Scientist: The target is a Knr4/Smi1-like domain-containing protein from Flavobacterium: MTKDLVNLTVKYSFPKRDLKSSIEIADIESYSNLKLPEDYVYYLENYFGFDQFIGVEFIKLWSLEEIIEANESYNIVNELQQTIGIGSNGSGEFIGIEFDENENIKIILSPFIDLDSKYNIEIGSSFTDFLIRLDNGVDWF

The starting antibody Fv is: VH: QVQLVQSGAEVKKPGASVKVSCKASGYTLASFSLHWVRQAPGQGLEWMGYIYARFGLIKYNEKFKGKATMTSDTSASTAYMELSSLRSDDTAVYYCARIADGSLGLGYWGQGTTVTVSS VL: DIVMTQSPSTLSASVGDRVTITCKASQSVYKQLAWYQQKPGKAPKLLISDASTLESGVPSRFSGSGSGTEFTLTISSLQPDDFATYFCQQKLYVPWTFGQGTKLEIK

In silico complex, binder last:
């Protein structure tokens, strides 16, 4: 986890988790067959989701308890190889983590309505970088 | 406030074509998928397809491929649906609709455009 | 195409009744199911998205439940404004498909 991530969660008053979840990180990793990046795991373990503007864009980040159900409901993990949804922008796109064959990741925005990786837009090189870009006023496009 | 205002009713002969417009206000047309839904007299609802200009997406229900052509003019904030080679069974009310905020349900609807095809 | 089958096709009820309409999908659509109300000569109105999420401005007497292949719309205490036709719709797979509709009539 980085100082930048901690500073951003304080700046935007991410709702702190006060009780341990019955859902564990291992449950999500088993569900998706993906190893979640450490900075995103820090978010999941310490916060109850998030839904507000950062800069000029609205985001909803799903909580630990919501990840599996949301991905099932939209069929994201099953339709997109090596991709797990982590939230939405409220405008018909999901926010996700896409993995390459070398375990490199990027944060993507993609339409819920047509699940195809060719529509993926990179919005961060890491979960922390994604939040930094928004904090700096970068828009989806 | 989001509004979709469609062009007026049309009466056409078999073999003609018709172009229905849907003018959007209160949001940027390209930023949400815009759907077309038809309802034949006394019948249920049929999804025809959508256009999503931000991603360059156009999807048709296969039933309407070759019959319907969807386009948009983002500078005029207007979507269009053209129906070609009209037949009497194309008689219906045609709606444009936009997805709701935060879901893919169709939350905003135009008032409908009645297209009547008769000889 | 996913076939959405509503039951019943027509329902007669009185003001104050509890009413349940069912919708069955030919294969799982998870929770990607919407309910619409339509009155004669009007566009459909979205009531419920994602199987159970009530849309803003929709009275709390409306509720939705279900997932996978079986869904219900419930009106807990029928009001005069509720006599209309109701449609379910799956919104997961192209083509999006509607149920055939349920006409709710005054008894």
């Amino acid at each position: 986890m980085t100082k930048d991530l901690v500073n951003l969660t304080v700046k935007y008053s991410f709702p702190k988790r006060d009780l341990k979840s019955s859902i564990e990180i291992a449950d999500i990793e088993s569900y998706s067959n993906l190893k979640l990046p450490e900075d995103y795991v820090y978010y999941l373990e310490n916060y109850f989701g998030f839904d507000q503007f950062i800069g000029v864009e609205f985001i909803k980040l799903w909580s630990l308890e919501e990840i599996i159900e949301a991905n099932e409901s939209y069929n994201i993990v099953n339709e997109l190889q090596q991709t797990i949804g982590i939230g939405s922008n409220g405008s018909g796109e999901f926010i996700g983590i896409e993995f390459d064959e070398n375990e490199n990741i990027k944060i993507i925005l993609s339409p819920f309505i047509d699940l195809d990786s060719k529509y993926n837009i990179e919005i961060g090189s890491s979960f922390t970088d994604f939040l930094i870009r928004l904090d700096n006023g970068v828009d989806w496009f | 406030q989001v509004q979709l205002v469609q062009s007026g009713a049309e009466v056409k002969k078999p073999g003609a074509s018709v172009k229905v417009s849907c003018k959007a206000s209160g949001y940027t047309l390209a930023s949400f998928s815009l759907h077309w839904v038809r309802q034949a007299p006394g019948q249920g609802l049929e999804w025809m397809g959508y256009i999503y200009a931000r991603f360059g997406l156009i999807k048709y229900n296969e039933k309407f491929k070759g019959k319907a052509t969807m386009t948009s003019d983002t500078s005029a904030s207007t979507a269009y649906m053209e129906l070609s080679s009209l037949r009497s069974d194309d008689t219906a009310v045609y709606y444009c609709a936009r997805i709701a905020d935060g879901s893919l349900g169709l939350g905003y609807w135009g008032q409908g455009t009645t297209v009547t095809v008769s000889s | 195409d996913i076939v959405m089958t509503q039951s019943p096709s027509t329902l007669s009820a009185s003001v104050g009744d509890r009413v349940t309409i069912t919708c069955k999908a030919s294969q799982s659509v998870y929770k990607q199911l919407a309910w619409y109300q339509q009155k004669p000569g009007k566009a459909p109105k979205l009531l419920i998205s994602d199987a159970s999420t009530l849309e803003s401005g929709v009275p709390s007497r409306f509720s939705g439940s279900g997932s996978g292949t079986e869904f219900t719309l419930t009106i807990s205490s029928l009001q005069p404004d509720d006599f209309a036709t109701y449609f379910c719709q799956q919104k997961l797979y192209v083509p999006w498909t509607f149920g055939q509709g349920t006409k709710l009539e005054i008894k």

Colleague: Every structure and outcome here is a computer prediction, with nothing measured in a lab.

Scientist: Numbering each chain sequentially, the first trial makes G to D at VH position 102, K to R at VL position 31 and L to Q at VL position 92. What happens?

Colleague: Computed binding goes up sharply, and this becomes the current lead. VL R31 trades a salt bridge with target E69 for packing and a backbone hydrogen bond with target S73. VL Q92 hydrogen-bonds to the backbone of target Y74, a residue the leucine packed against. VH D102 loses glycine's backbone bond to target G90, while VH L104 gains contact with target Y74 and I113. The mutations come together, so none gets individual credit.

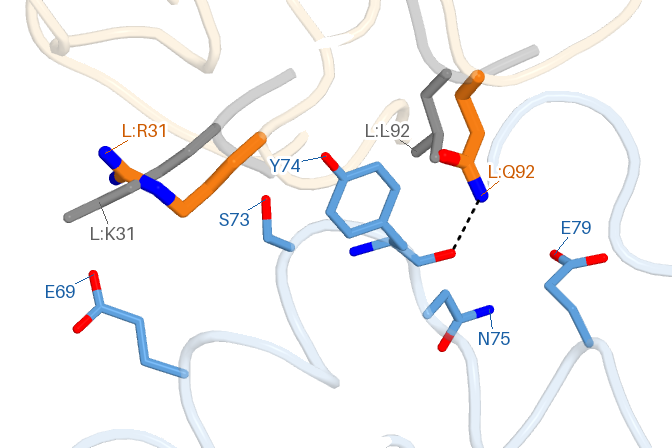
VL L to Q at position 92 and K to R at position 31, old side chains gray and new orange, with target E69, S73 and Y74 in blue. In every panel, a dashed line is a polar contact in that particular model; the text goes by what most predictions agree on, which may be fewer bonds.

Scientist: What about Y to R at VH position 50, L to T at VH position 104 and D to L at VL position 50?

Colleague: That is predicted to be very harmful. In the current lead, VH Y50 rests on target I113, VH L104 covers target Y74, F112 and I113, and VL D50 grazes target Y74. The variant cannot be placed reliably, so lost hydrophobic packing is only an inference.

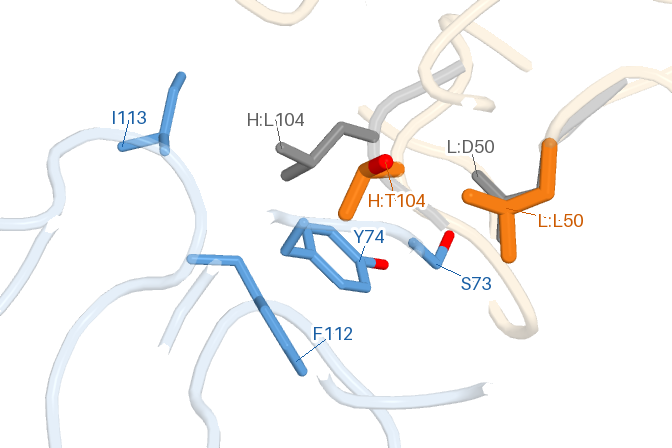
VH L to T at position 104 and VL D to L at position 50, overlaid on the earlier pose near target Y74, F112 and I113.

Scientist: And in VH, I to V at position 99, D to E at position 102 and L to W at position 104?

Colleague: The variant is predicted to bind worse. VH V99 stays marginal, and VH E102 loses a faint contact with target G90. VH W104 hydrogen-bonds to target Y74 and spreads over the target's G90 to G92 loop, but leaves I113. A broader footprint need not be a better fit.

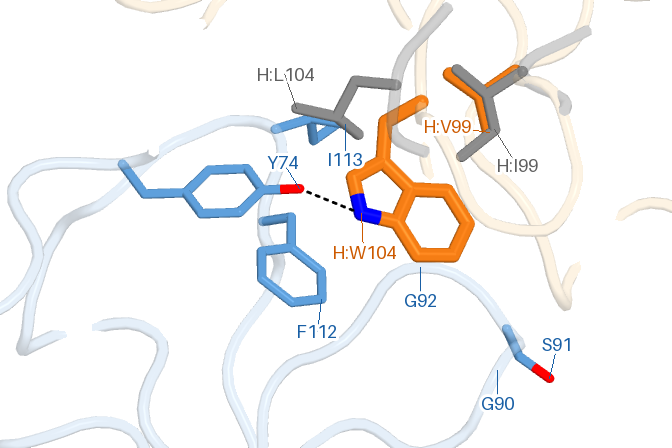
VH L to W at position 104 and I to V at position 99, with target Y74, G90, F112 and I113.

Scientist: What does D to P at VH position 101 do alone?

Colleague: It is expected to hurt. The aspartate brushes target G90 and S91, and the proline only G90. Such faint contacts explain little, though proline may restrict the shape of CDR-H3.

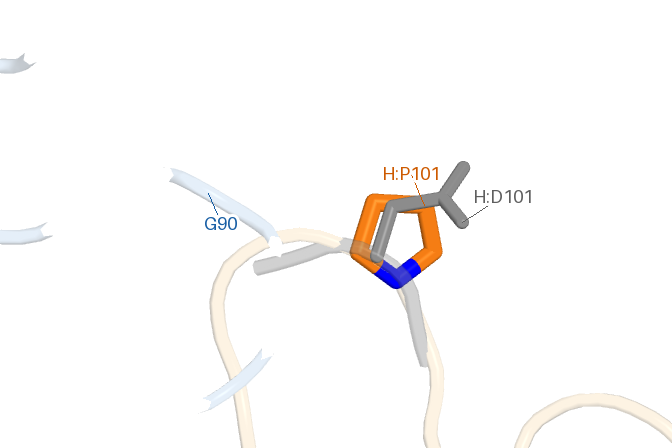
VH D to P at position 101, beside target G90.

Scientist: Next come S to K at VH position 33, L to Y at VH position 57 and Q to H at VL position 32.

Colleague: By the model, this design is far less likely to bind, and its pose is uncertain. Beforehand, VH S33 skims target I113, VH L57 lies against target Y119, and VL Q32 hydrogen-bonds to both the backbone and side chain of target S73. Histidine may fail to reproduce those bonds, or the larger VH residues may crowd the interface.

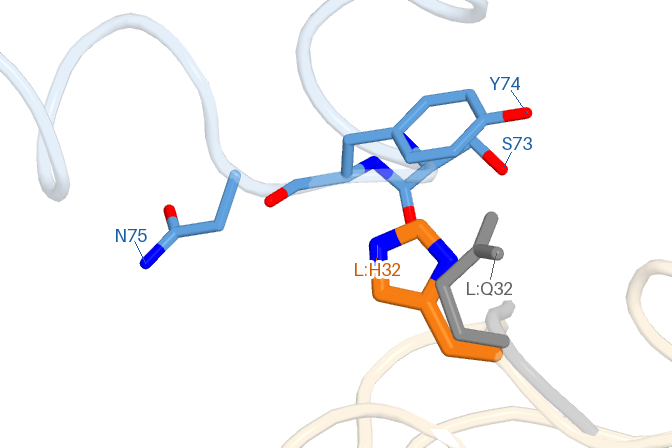
VL Q to H at position 32, overlaid on the earlier pose near target S73, Y74 and N75.

Scientist: How does F to Y at VH position 55 fare?

Colleague: Computed binding drops steeply. VH F55, in CDR-H2, nestles against target E93, P111, I121 and F141. Tyrosine adds a hydrogen bond to E93 but exchanges I121 for target Y119, and VL R31 loses its backbone bond to target S73. Accommodating the hydroxyl may shift the wider interface.

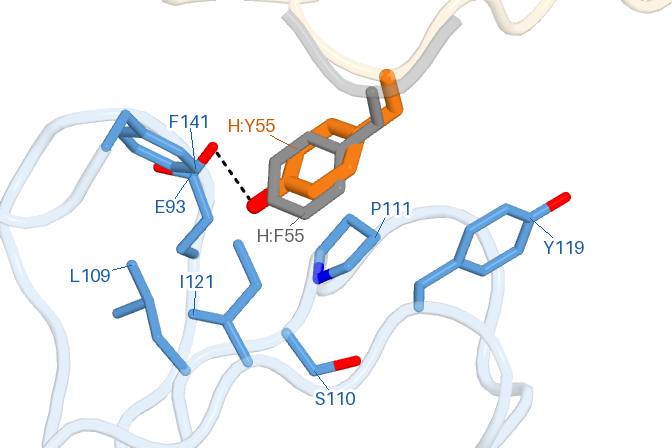
VH F to Y at position 55, among target E93, P111, Y119, I121 and F141.

Scientist: And Y to R at VH position 50 by itself?

Colleague: It is predicted to bind much worse, with no dependable pose. The tyrosine's ring packs against target I113, a hydrophobic partner that probably suits a charged group poorly. This mutation alone could account for the second trial's result.

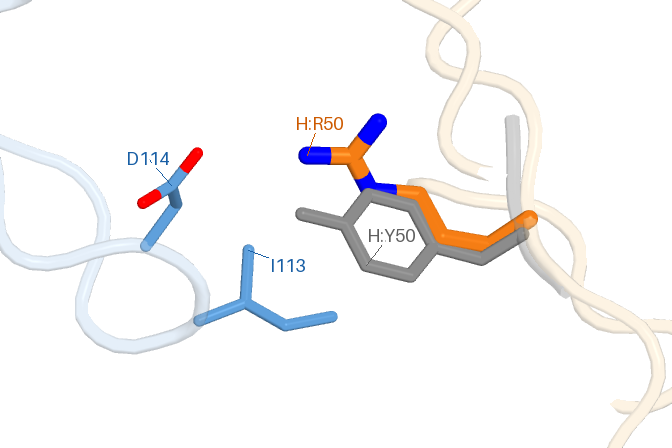
VH Y to R at position 50, overlaid on the earlier pose near target I113 and D114.

Scientist: What of Y to H at VH position 52, L to I at VH position 57 and Q to S at VL position 92?

Colleague: Together they are predicted to be harmful. VH H52 keeps the packing and hydrogen bond with target E93, and VH I57 adds target P111 to its Y119 contact. The shorter VL S92, however, loses the bond to the backbone of target Y74, and VL R31 lets go of target S73. The VL losses seem the likelier cause.

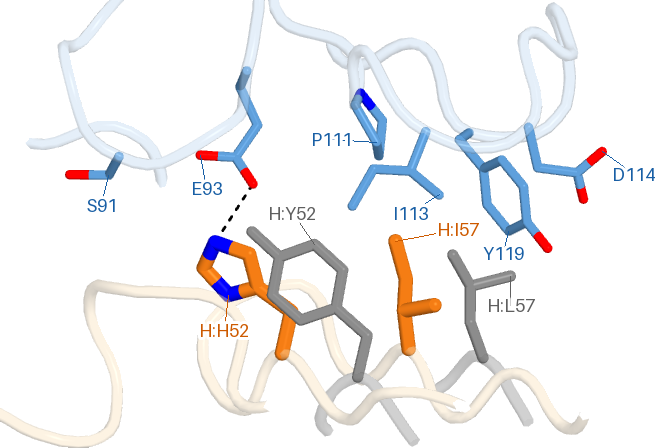
VH Y to H at position 52 and L to I at position 57, with target E93, P111 and Y119.

Scientist: Suppose VH takes R to H at position 54, F to Y at position 55 and I to V at position 99.

Colleague: That is expected to hurt badly. VH H54 still touches target F141 but gives up arginine's salt bridge with target E93. VH Y55 again bonds to E93 and leaves target I121, while VH V99 has no stable contact. The tyrosine was very costly alone, so the others' share is unclear.

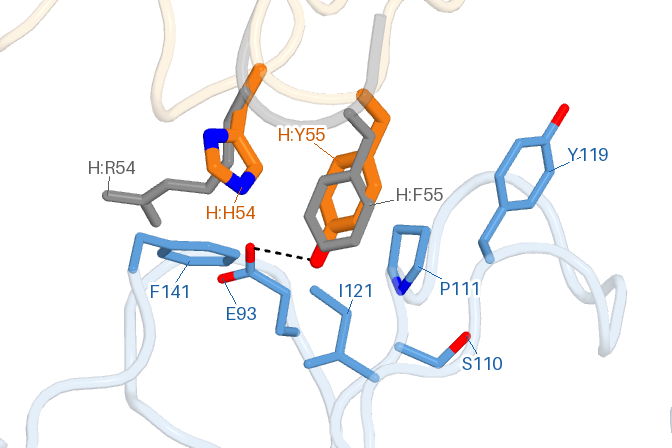
VH F to Y at position 55 and R to H at position 54, with target E93, I121 and F141.

Scientist: How about F to M at VH position 55?

Colleague: Computed binding goes down. Methionine preserves the hydrophobic contacts with target P111, I121 and F141 but no longer lies against target E93. A flexible chain may fill this space less well than a flat ring.

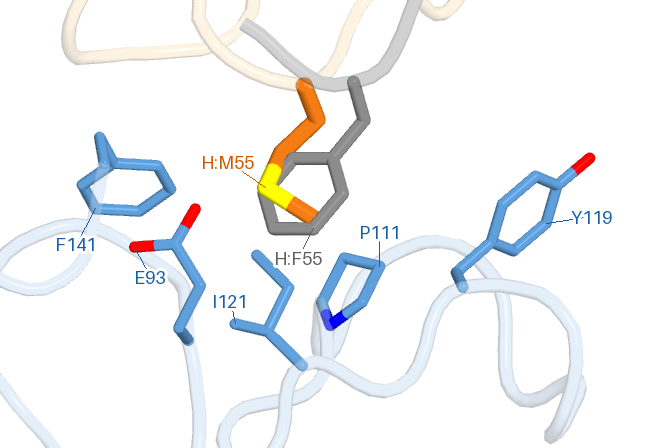
VH F to M at position 55, among target E93, P111, I121 and F141.

Scientist: What follows from Y to A at VH position 50, Y to R at VH position 52 and Y to W at VL position 30?

Colleague: The design is predicted to bind far worse, so the current lead still comes from the first trial. VH R52 forms a salt bridge with target E93 in place of tyrosine's hydrogen bond and packing. VL W30 stays against target N75 without the hydrogen bond. VH A50 hardly reaches target I113, which VH L104 also leaves. Uncovering that hydrophobic residue may outweigh the new charge pair.

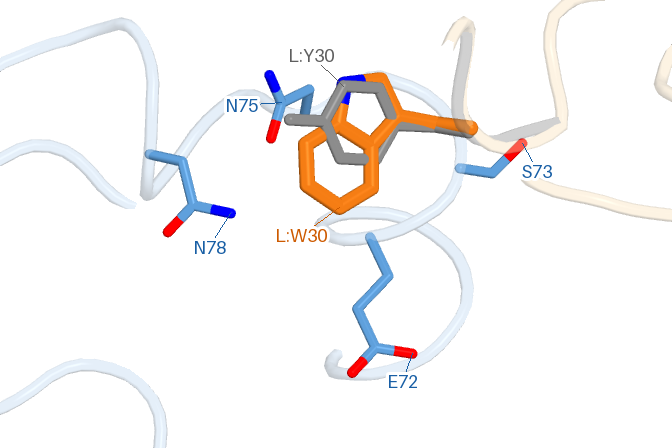
VL Y to W at position 30, near target E72, S73 and N75.

Scientist: And F to R at VH position 55?

Colleague: This mutation is predicted to be helpful, and it is carried into the current lead. Arginine loses target I121 but keeps the packing against E93, P111 and F141. It adds a salt bridge with E93 and hydrogen bonds to the backbones of target L109 and Y119, while VH R54 gains a salt bridge with target E57. Its long stem plausibly stands in for the ring while its charged tip satisfies nearby oxygens.

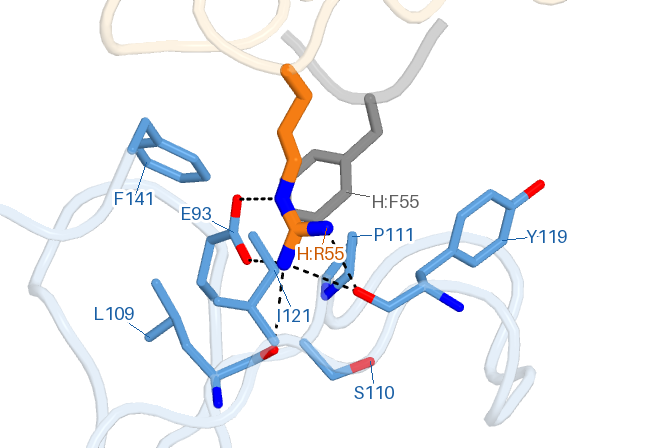
VH F to R at position 55, among target E93, L109, P111, Y119 and F141.

Scientist: From there, what does R to N at VH position 55 do?

Colleague: Binding becomes much less likely, by the model. Asparagine hydrogen-bonds to target E93 and touches F141, but loses the salt bridge, the backbone bonds and the contact with target P111. As with tyrosine, a neutral hydrogen bond to E93 appears insufficient.

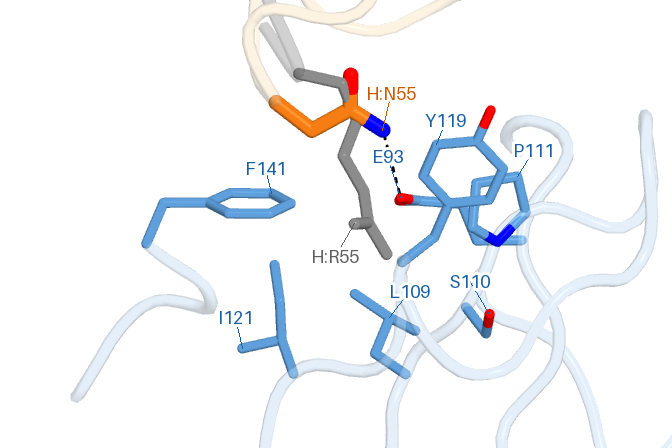
VH R to N at position 55, among target E93, L109, P111, Y119 and F141.

Scientist: What about R to K at VL position 31?

Colleague: It is predicted to be harmless, with binding about unchanged, and the current lead keeps arginine. Both residues pack against target S73 and bond to it backbone to backbone, which needs no particular side-chain tip. This suggests the first trial's gain owes more to its other mutations.

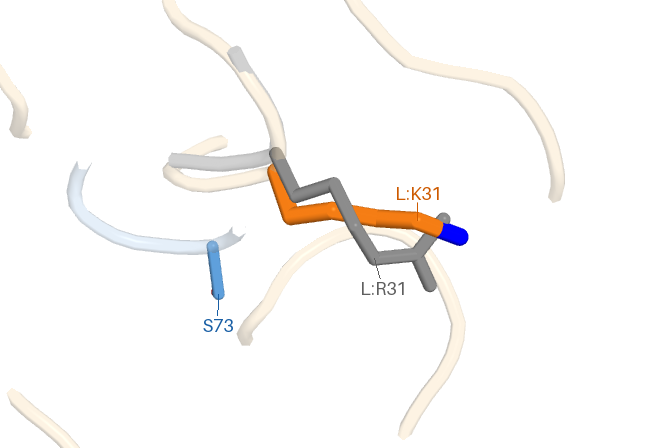
VL R to K at position 31, beside target S73.

Scientist: Which design is best overall?

Colleague: The one from the twelfth trial, predicted to bind far better than the start. Its new residues are VH R55, VH D102, VL R31 and VL Q92: VH: QVQLVQSGAEVKKPGASVKVSCKASGYTLASFSLHWVRQAPGQGLEWMGYIYARRGLIKYNEKFKGKATMTSDTSASTAYMELSSLRSDDTAVYYCARIADDSLGLGYWGQGTTVTVSS VL: DIVMTQSPSTLSASVGDRVTITCKASQSVYRQLAWYQQKPGKAPKLLISDASTLESGVPSRFSGSGSGTEFTLTISSLQPDDFATYFCQQKQYVPWTFGQGTKLEIK

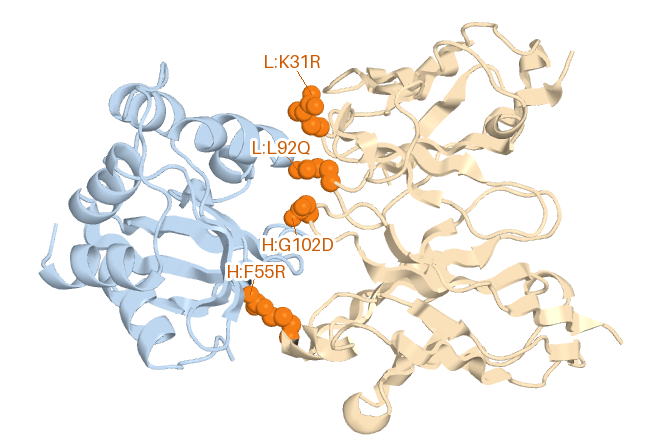
The final complex, target pale blue and binder pale orange, with side chains that differ from the start as orange spheres.

Scientist: So what does this target want from a binder?

Colleague: The predictions favor long, positive side chains facing its acidic residues: VH R55 at target E93, VH R54 at E57 and, though never varied, VH K59 at D114. Around target F112 and I113 they favor hydrophobic cover from VH Y50 and L104, joined by VL W96. Along target S73 to N75 they favor hydrogen bonding from VL Y30, Q32 and Q92, although that evidence comes from combined mutations. VL position 31 accepts arginine or lysine.

They argue against arginine at VH position 50, proline at VH position 101, and tyrosine, methionine or asparagine at VH position 55, where reach, packing and positive charge seem to work best together.